A tyrosine on a loop of the target, 5-formyltetrahydrofolate cyclo-ligase from Tissierellia, gathers a cluster of hydrophobic binder side chains around its ring. We follow a ranked series of variants of a 64-residue minibinder at this site, comparing each with the incumbent, the best design so far. Nothing here comes from an assay: the structures and all effects on binding are a model's predictions.

Target sequence: MDKKFLRKEIQEKLKKISTEDRKNFEEILYKKLFENENFKNARCIALTIPFGTEINTYPIIEKLLEEGKIICAPICEKETRKMLFYKISSLDELVEGHYGIKTPPEIEENIIEKENIDLILVPGVGFDKDNYRIGFGGGYYDRYLKDFKGHTIALAFKEQIIEKVPTNEFDLPVELVITN

Starting binder: SRTPEEQEALMKEALKIAAKEYGVSEDDRDFQYEISKDILKDLDLTLPQLVYAYDLIVKIFLAR

A model of the two together, with the target as the first chain:
């Protein structure tokens, strides 16, 4: 089954989750995440600013900033086609982007190098029981993770768990997938 | 003003133009359209403006 079909199926399921159910599911995920020892011990955490049907990471960002942790989020650079991770010091500094999309400020001094990231909350559309993920496309995350030595955790609703993710030799599983 | 069909065609053209520089496959582009279309579908933007909008969207989706 190809990734195009799987993404569509998962997206349709996610759109059907009521606002109340989504909120309850997210609270379960937050609790499990904050109990995880590798997450608690991480000083520098990479994550994604949420979009669309993605799990809401704003409460996670707020709590980590209150704890004095370093947080970064990625943007792909057009010229190099690389993912660059930019430090976030507050939610107020996110660029009020066009069309309701927020990004970290692209300040060169705020780039966090891969070796300084302790843990990545890896985004994905879907995951299987072997922890392989279906991303949003392009393969940039998979290439970035090839030599990443820290911990990887994904948060997923049950609706994002599928029987099998189609994989090739370059796909890497997430270390841990936390579900509600 | 445009029909919904004309708007959709223009948005898909803009996304194709913006995504080309990043090497995005047709299947990945179809998904990017589906998750982003509600943002732009009601905006009366020119093709260059839509290309600019999709350039911003594509670069954040590729980091996912």
């Amino acid at each position: 089954m190809d990734k195009k079909f799987l993404r569509k199926e998962i997206q349709e399921k996610l759109k059907k989750i009521s606002t109340e159910d989504r909120k309850n599911f997210e609270e379960i995920l937050y609790k499990k995440l904050f109990e995880n020892e590798n997450f608690k011990n991480a000083r520098c955490i990479a994550l994604t600013i949420p979009f669309g049907t993605e799990i809401n990471t704003y409460p996670i960002i707020e709590k980590l900033l209150e704890e004095g942790k370093i947080i970064c989020a990625p943007i792909c650079e057009k010229e190099t086609r690389k993912m660059l991770f930019y430090k976030i010091s507050s939610l107020d500094e996110l660029v009020e982007g066009h069309y309701g999309i927020k990004t970290p400020p692209e300040i060169e001094e705020n780039i966090i190098e891969k070796e300084n990231i302790d843990l990545i909350l890896v985004p994905g559309v879907g995951f299987d029981k072997d922890n392989y993920r279906i991303g949003f496309g392009g393969g940039y995350y998979d290439r970035y993770l090839k030599d990443f030595k820290g911990h990887t955790i994904a948060l997923a609703f049950k609706e994002q768990i599928i029987e099998k993710v189609p994989t090739n030799e370059f796909d890497l599983p997430v270390e841990l997938v936390i579900t509600n | 003003s445009r029909t919904p069909e004309e708007q959709e065609a223009l948005m898909k053209e803009a996304l194709k133009i913006a995504a080309k520089e990043y090497g995005v496959s047709e299947d990945d582009r179809d998904f990017q359209y589906e998750i982003s279309k509600d943002i732009l579908k009601d905006l009366d933007l020119t093709l260059p403006q839509l290309v600019y909008a999709y350039d911003l969207i594509v670069k954040i989706f590729l980091a996912r």

That tyrosine is Tyr99, met at the start by the binder's Ile39, Leu40, Leu43, Leu45 and Ala53. The binder's second helix also runs past the target's Lys4, Arg7 and Gln11. Its third helix reaches the target strand bearing Ile75 and Cys76, and its tail ends beside the target's Glu54 and Phe136.

## Round 1: K59F

K59F, in the third helix, ranks far lower than the start. The lysine lies against the target's Ile75, shares a backbone hydrogen bond with Cys76 and forms a salt bridge with Glu106. Phenylalanine cannot pair with that charge, which may be the problem, but the model places this variant too uncertainly for its contacts to be read.

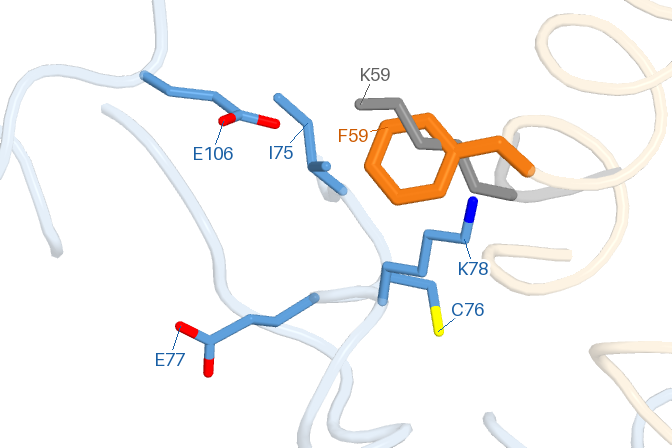
K59F, with the old side chain in gray, the new one in orange, and the target's Ile75, Cys76, Lys78 and Glu106 in blue. Throughout, dashed lines are the polar contacts of just the one model drawn; a bond that most other predictions lack is treated as absent in the text.

## Round 2: A53M

A53M leaves the ranking about where it was. On the third helix, alanine touches the target's Tyr99, and the longer methionine reaches His98 too. Meanwhile, binder Leu40 loses touch with Tyr99 and binder Lys59 with the target's Ile75, so gains and losses may cancel. The start remains the incumbent.

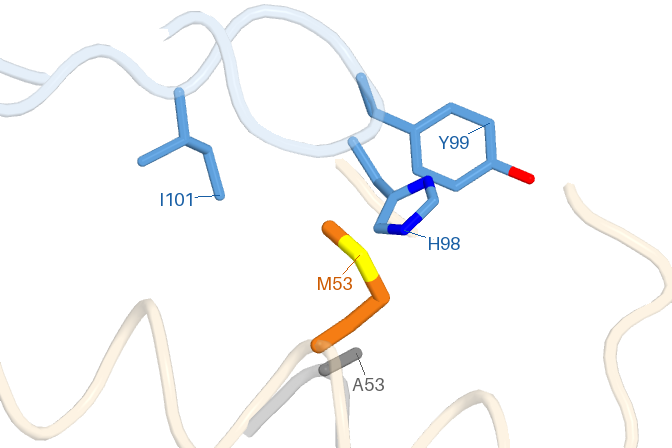
A53M beside the target's His98, Tyr99 and Ile101.

## Round 3: I39Q

With I39Q, the design is more likely to bind, by the model. Isoleucine, in the second helix, rests against the target's Phe51 and Tyr99. Glutamine keeps the Phe51 contact and hydrogen-bonds to the backbone of Tyr99, while binder Tyr22 gains contact with the target's Cys76. Loops often leave backbone groups free to pair, which plausibly explains why an amide suits this spot. The edit is carried forward.

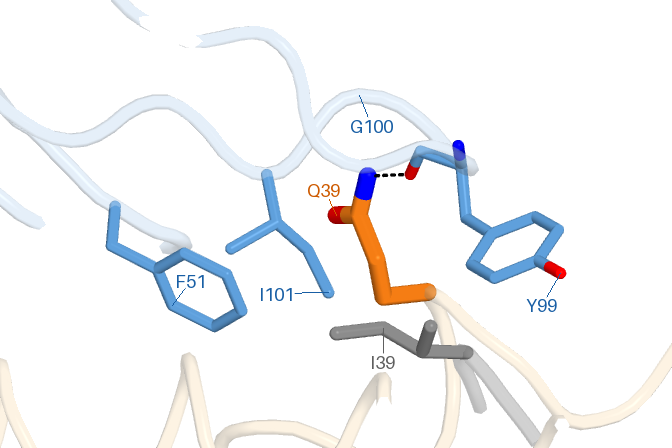
I39Q with the target's Phe51, Tyr99, Gly100 and Ile101.

## Round 4: K59R

K59R ranks higher and joins the incumbent. Arginine preserves the lysine's interactions with the target's Ile75, Cys76 and Glu106, and it also lies against Cys76 and adds a hydrogen bond to that residue's backbone. The likely advantage is that its broad guanidinium group offers more hydrogen bonding with the same charge. Elsewhere, binder Ile60 meets Ile75, and binder Glu21 leaves the target's Lys78.

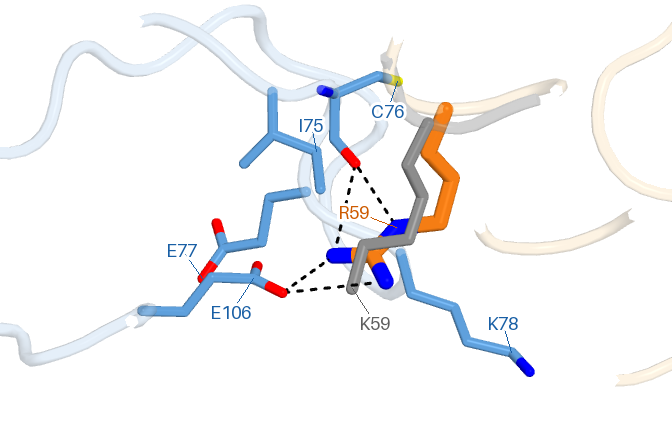
K59R near the target's Ile75, Cys76, Lys78 and Glu106.

## Round 5: F61R

The model finds F61R less likely to bind. This third-helix phenylalanine sits against the target's Phe51 and Phe136. Arginine touches both and adds a salt bridge to the target's Glu54, yet that apparently does not repay the cost of replacing a nonpolar ring with a charge among aromatic neighbors. The binder keeps Phe61.

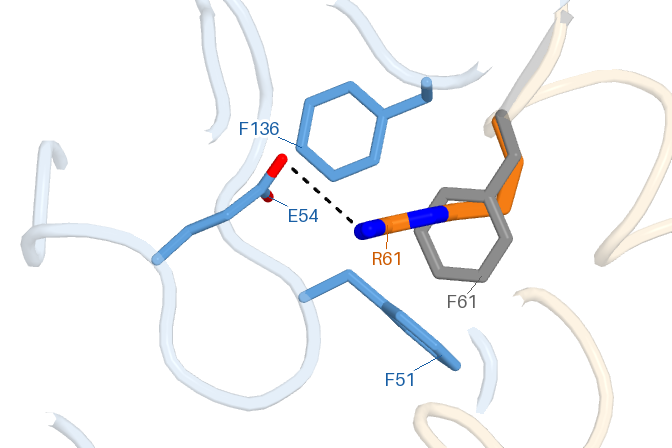
F61R among the target's Phe51, Glu54 and Phe136.

## Round 6: Y52E

Y52E ranks level with the incumbent and is not kept. At this third-helix position, tyrosine and glutamate both touch the target's His98 and hydrogen-bond to it. The aromatic ring thus seems dispensable when another polar group serves the same partner.

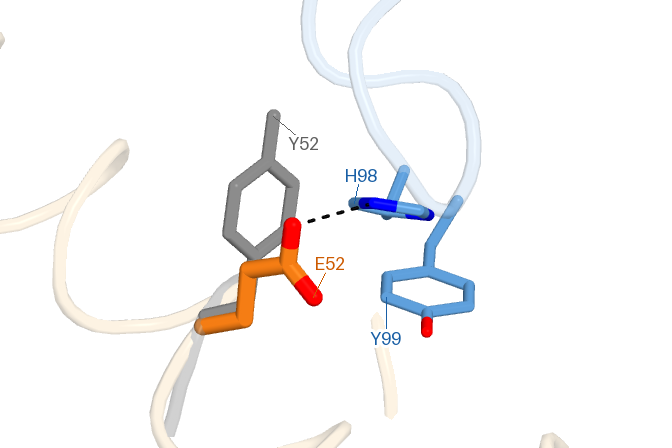
Y52E next to the target's His98 and Tyr99.

## Round 7: R64M

R64M, at the binder's last residue, makes no real difference to the ranking. Arginine contacts the target's Thr48, Pro123 and Phe136, hydrogen-bonds to the Ile49 backbone and forms a salt bridge with Glu54. Methionine still touches Glu54, Pro123 and Phe136 but makes neither polar bond, and other contacts shift. Those bonds may barely repay the cost of shedding water. Arg64 stays in the binder.

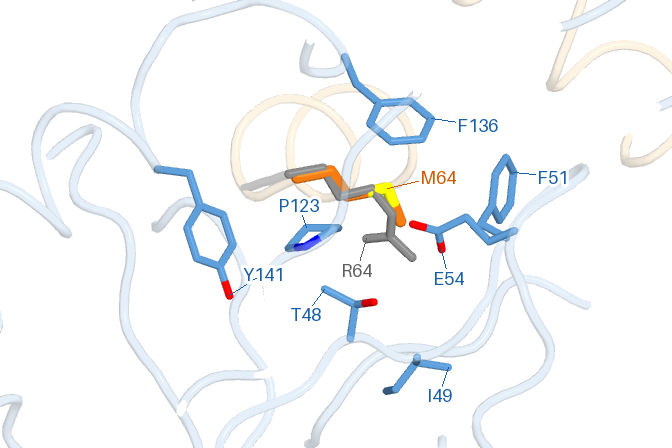
R64M amid the target's Thr48, Ile49, Glu54, Pro123 and Phe136.

## Round 8: A63L

By the model, A63L is about as likely to bind as the incumbent. This alanine in the tail fits against the target's Pro74, Ile75 and Met83. Leucine instead meets Cys76, Gly138 and Tyr140, sharing a backbone hydrogen bond with the last, while binder Leu62 loses Cys76 and Tyr140. The tail appears to rearrange for no net gain, and alanine is retained.

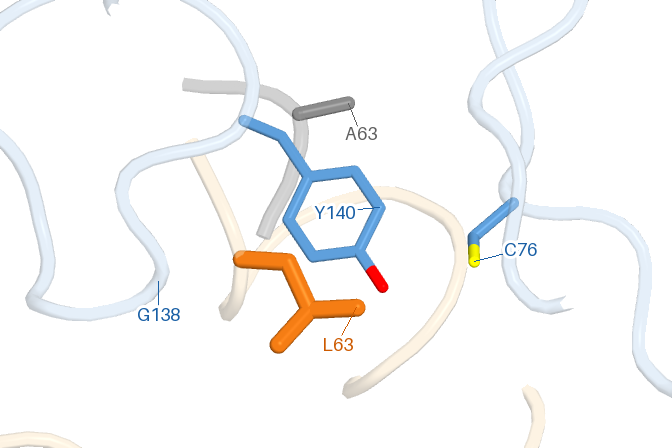
A63L, with the old binder laid onto the new pose, by the target's Cys76, Gly138 and Tyr140.

## Round 9: I35E

I35E ranks higher, giving a new incumbent. Isoleucine, in the second helix, leans on the target's Gln11 and Phe136. Glutamate gives up Phe136 but hydrogen-bonds to Gln11 and to both the side chain and backbone of the target's Thr53. A carboxylate probably suits these polar partners better than a hydrocarbon does.

The neighbors may contribute as well. Binder Phe31 gains a backbone hydrogen bond with Gln11, and binder Glu34 gains a salt bridge and a backbone hydrogen bond with the target's Lys15, although binder Tyr22 and Ile60 lose some contacts.

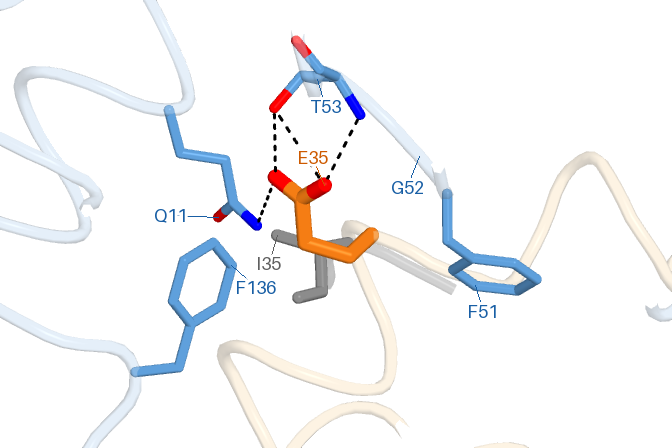
I35E with the target's Gln11, Thr53 and Phe136.

## Round 10: Q39H

After Q39H, the ranking holds steady. In the incumbent, glutamine now touches the target's Phe51 and Ile101 and hydrogen-bonds to the backbones of Tyr99 and Gly100. Histidine reproduces all of this and also rests against Gly100. It appears to do the same job, and glutamine stays.

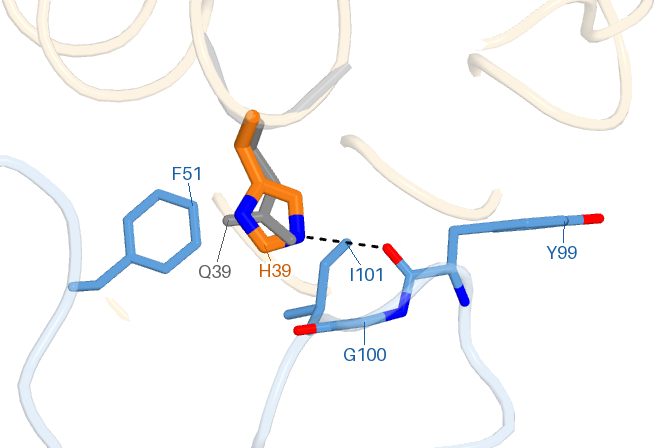
Q39H beside the target's Phe51, Tyr99, Gly100 and Ile101.

## Round 11: L56F

L56F ranks about the same as the incumbent and is set aside. Leucine, on the third helix, contacts the target's His98, and phenylalanine extends to Thr103 as well. Binder Ile60 in turn trades Thr103 for the target's Phe51 and Ile75, so the larger ring seems mainly to redistribute the packing.

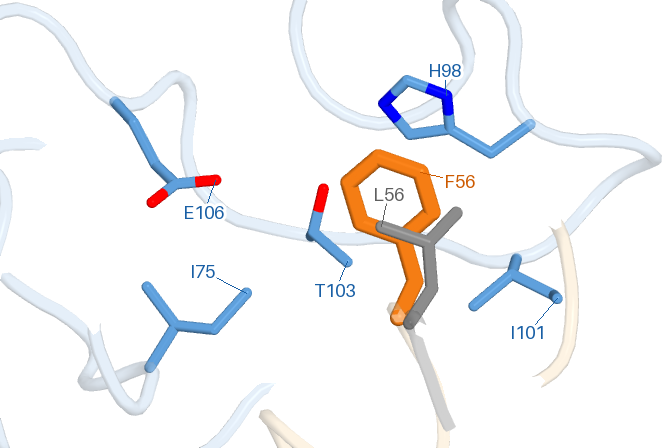
L56F near the target's Ile75, His98 and Thr103.

## Round 12: Q39R

Q39R leaves the predicted chance of binding essentially unchanged. Arginine loses glutamine's contact with the target's Phe51 and its bond to Tyr99, but lies along Gly100 and Ile101 and still hydrogen-bonds to the Gly100 backbone. Glutamine, histidine and arginine all bond to this loop's backbone, which isoleucine's side chain cannot do, so that is probably what matters. Glutamine remains.

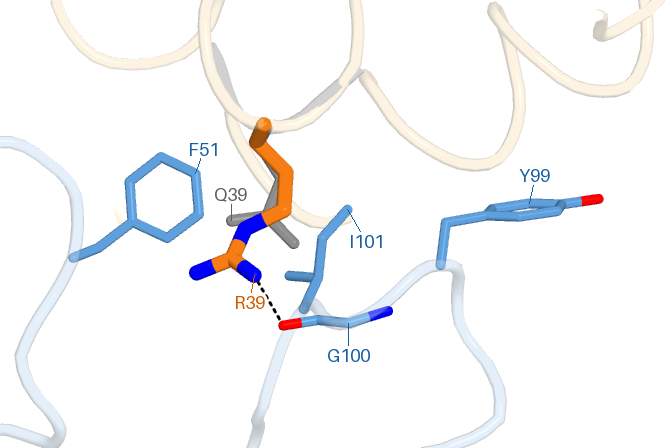
Q39R with the target's Phe51 and its loop from Tyr99 to Ile101.

## Round 13: L43M

The ranking hardly moves with L43M. Leucine, in the loop between the binder's second and third helices, only grazes the target's Tyr99, whereas methionine settles against it. Closer contact with this ring brings no evident reward, and the edit is dropped.

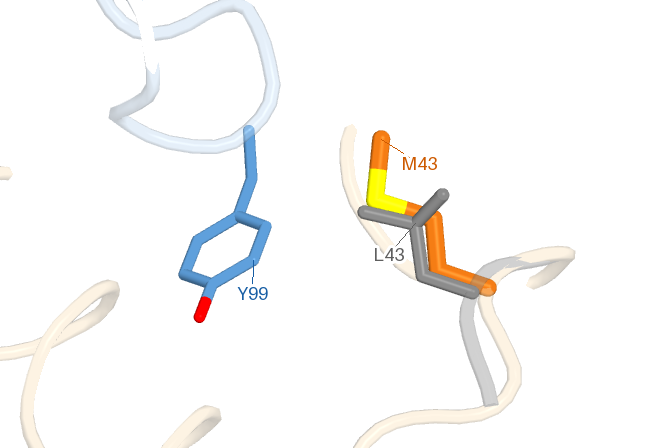
L43M and the target's Tyr99.

## Round 14: S36W

S36W makes the design far less likely to bind, by the model. The small serine on the second helix touches the target's Phe51, and tryptophan reaches Ile101 too. Although contacts form elsewhere, including a salt bridge from binder Asp30 to target Lys4, the preceding stretch of helix suffers. Binder Phe31 loses its backbone hydrogen bond with target Gln11, binder Glu34 its salt bridge with target Lys15, and binder Glu35 its close fit against target Thr53. The bulky ring probably nudges the helix out of place. Serine is kept.

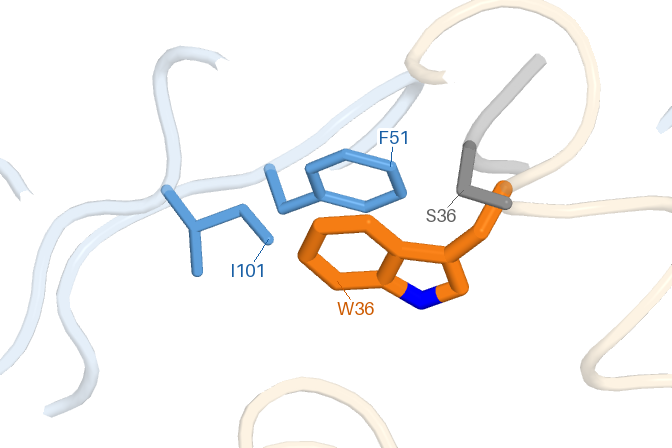
S36W next to the target's Phe51 and Ile101.

## Round 15: R59Y

R59Y ranks far lower, so the incumbent stands. Like arginine, tyrosine touches the target's Ile75, Cys76 and Lys78 and hydrogen-bonds to the Cys76 backbone. However, the salt bridge with Glu106 and the backbone-to-backbone bond with Cys76 both disappear. Together with K59F, this suggests that the position needs a flexible, positive side chain and that aromatic packing is no substitute.

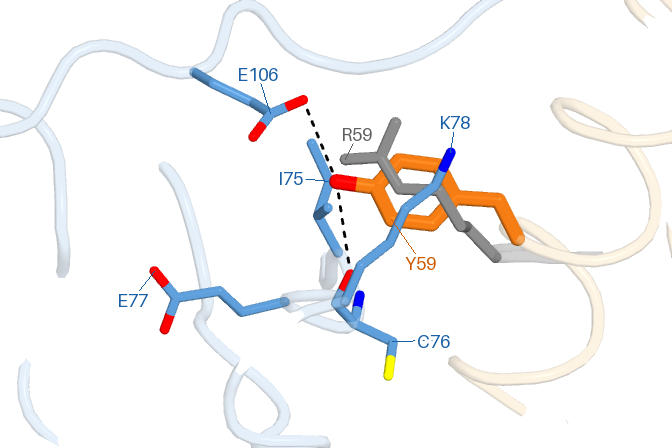
R59Y by the target's Ile75, Cys76, Lys78 and Glu106.

## Round 16: F31H

With F31H, the design ranks lower. Phenylalanine, on the second helix, nestles among the target's Arg7, Gln11, Val125 and Phe136. Histidine keeps the other contacts but neither touches Gln11 nor retains the backbone hydrogen bond to it. Binder Glu35 also stops resting on Gln11, and binder Glu34 loses its backbone bond with target Lys15. A smaller, more polar ring seems to fill this partly hydrophobic patch less well, and the edit is not kept.

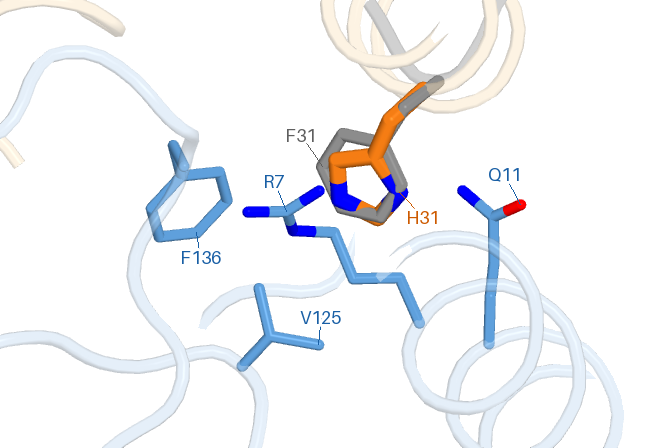
F31H among the target's Arg7, Gln11, Val125 and Phe136.

## What the target wants

The best design overall carries I39Q, K59R and I35E. It ranks far higher than the start, and the model is confident of its interface.

Final binder: SRTPEEQEALMKEALKIAAKEYGVSEDDRDFQYEESKDQLKDLDLTLPQLVYAYDLIVRIFLAR

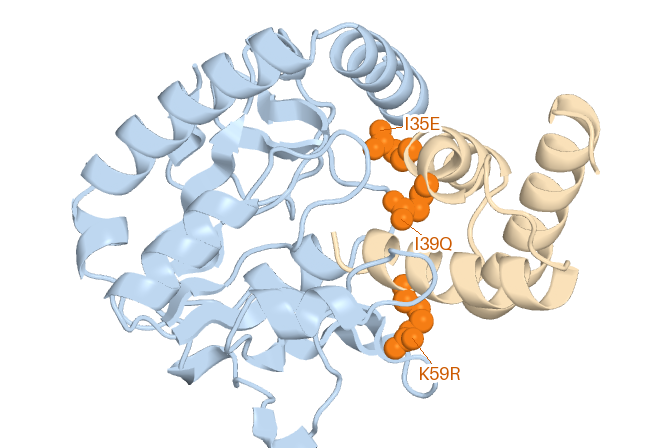
The whole final complex, with the target in pale blue, the binder in pale orange and the side chains changed by I35E, I39Q and K59R as orange spheres.

The predictions favor a binder that answers the target's polar groups, including its backbone. At binder position 59, they favor a long, positive side chain, arginine over lysine, that pairs with the target's Glu106 and bonds to Cys76. At position 35, they favor glutamate facing the target's Gln11 and Thr53. Position 39 does best with a hydrogen-bond donor for the target backbone at Tyr99 and Gly100, with glutamine, histidine and arginine about equal.

Where the target is hydrophobic, the predictions favor phenylalanine: at binder position 31 against the target's Val125 and Phe136, and at 61 against its Phe51 and Phe136. Binder positions 43, 52, 53, 56, 63 and 64 each tolerate the one alternative tried, without benefit. The changes to avoid, by the model, are an aromatic ring at 59 and a bulky replacement for the serine at 36, followed by a polar or charged replacement for either phenylalanine, even one that adds a salt bridge.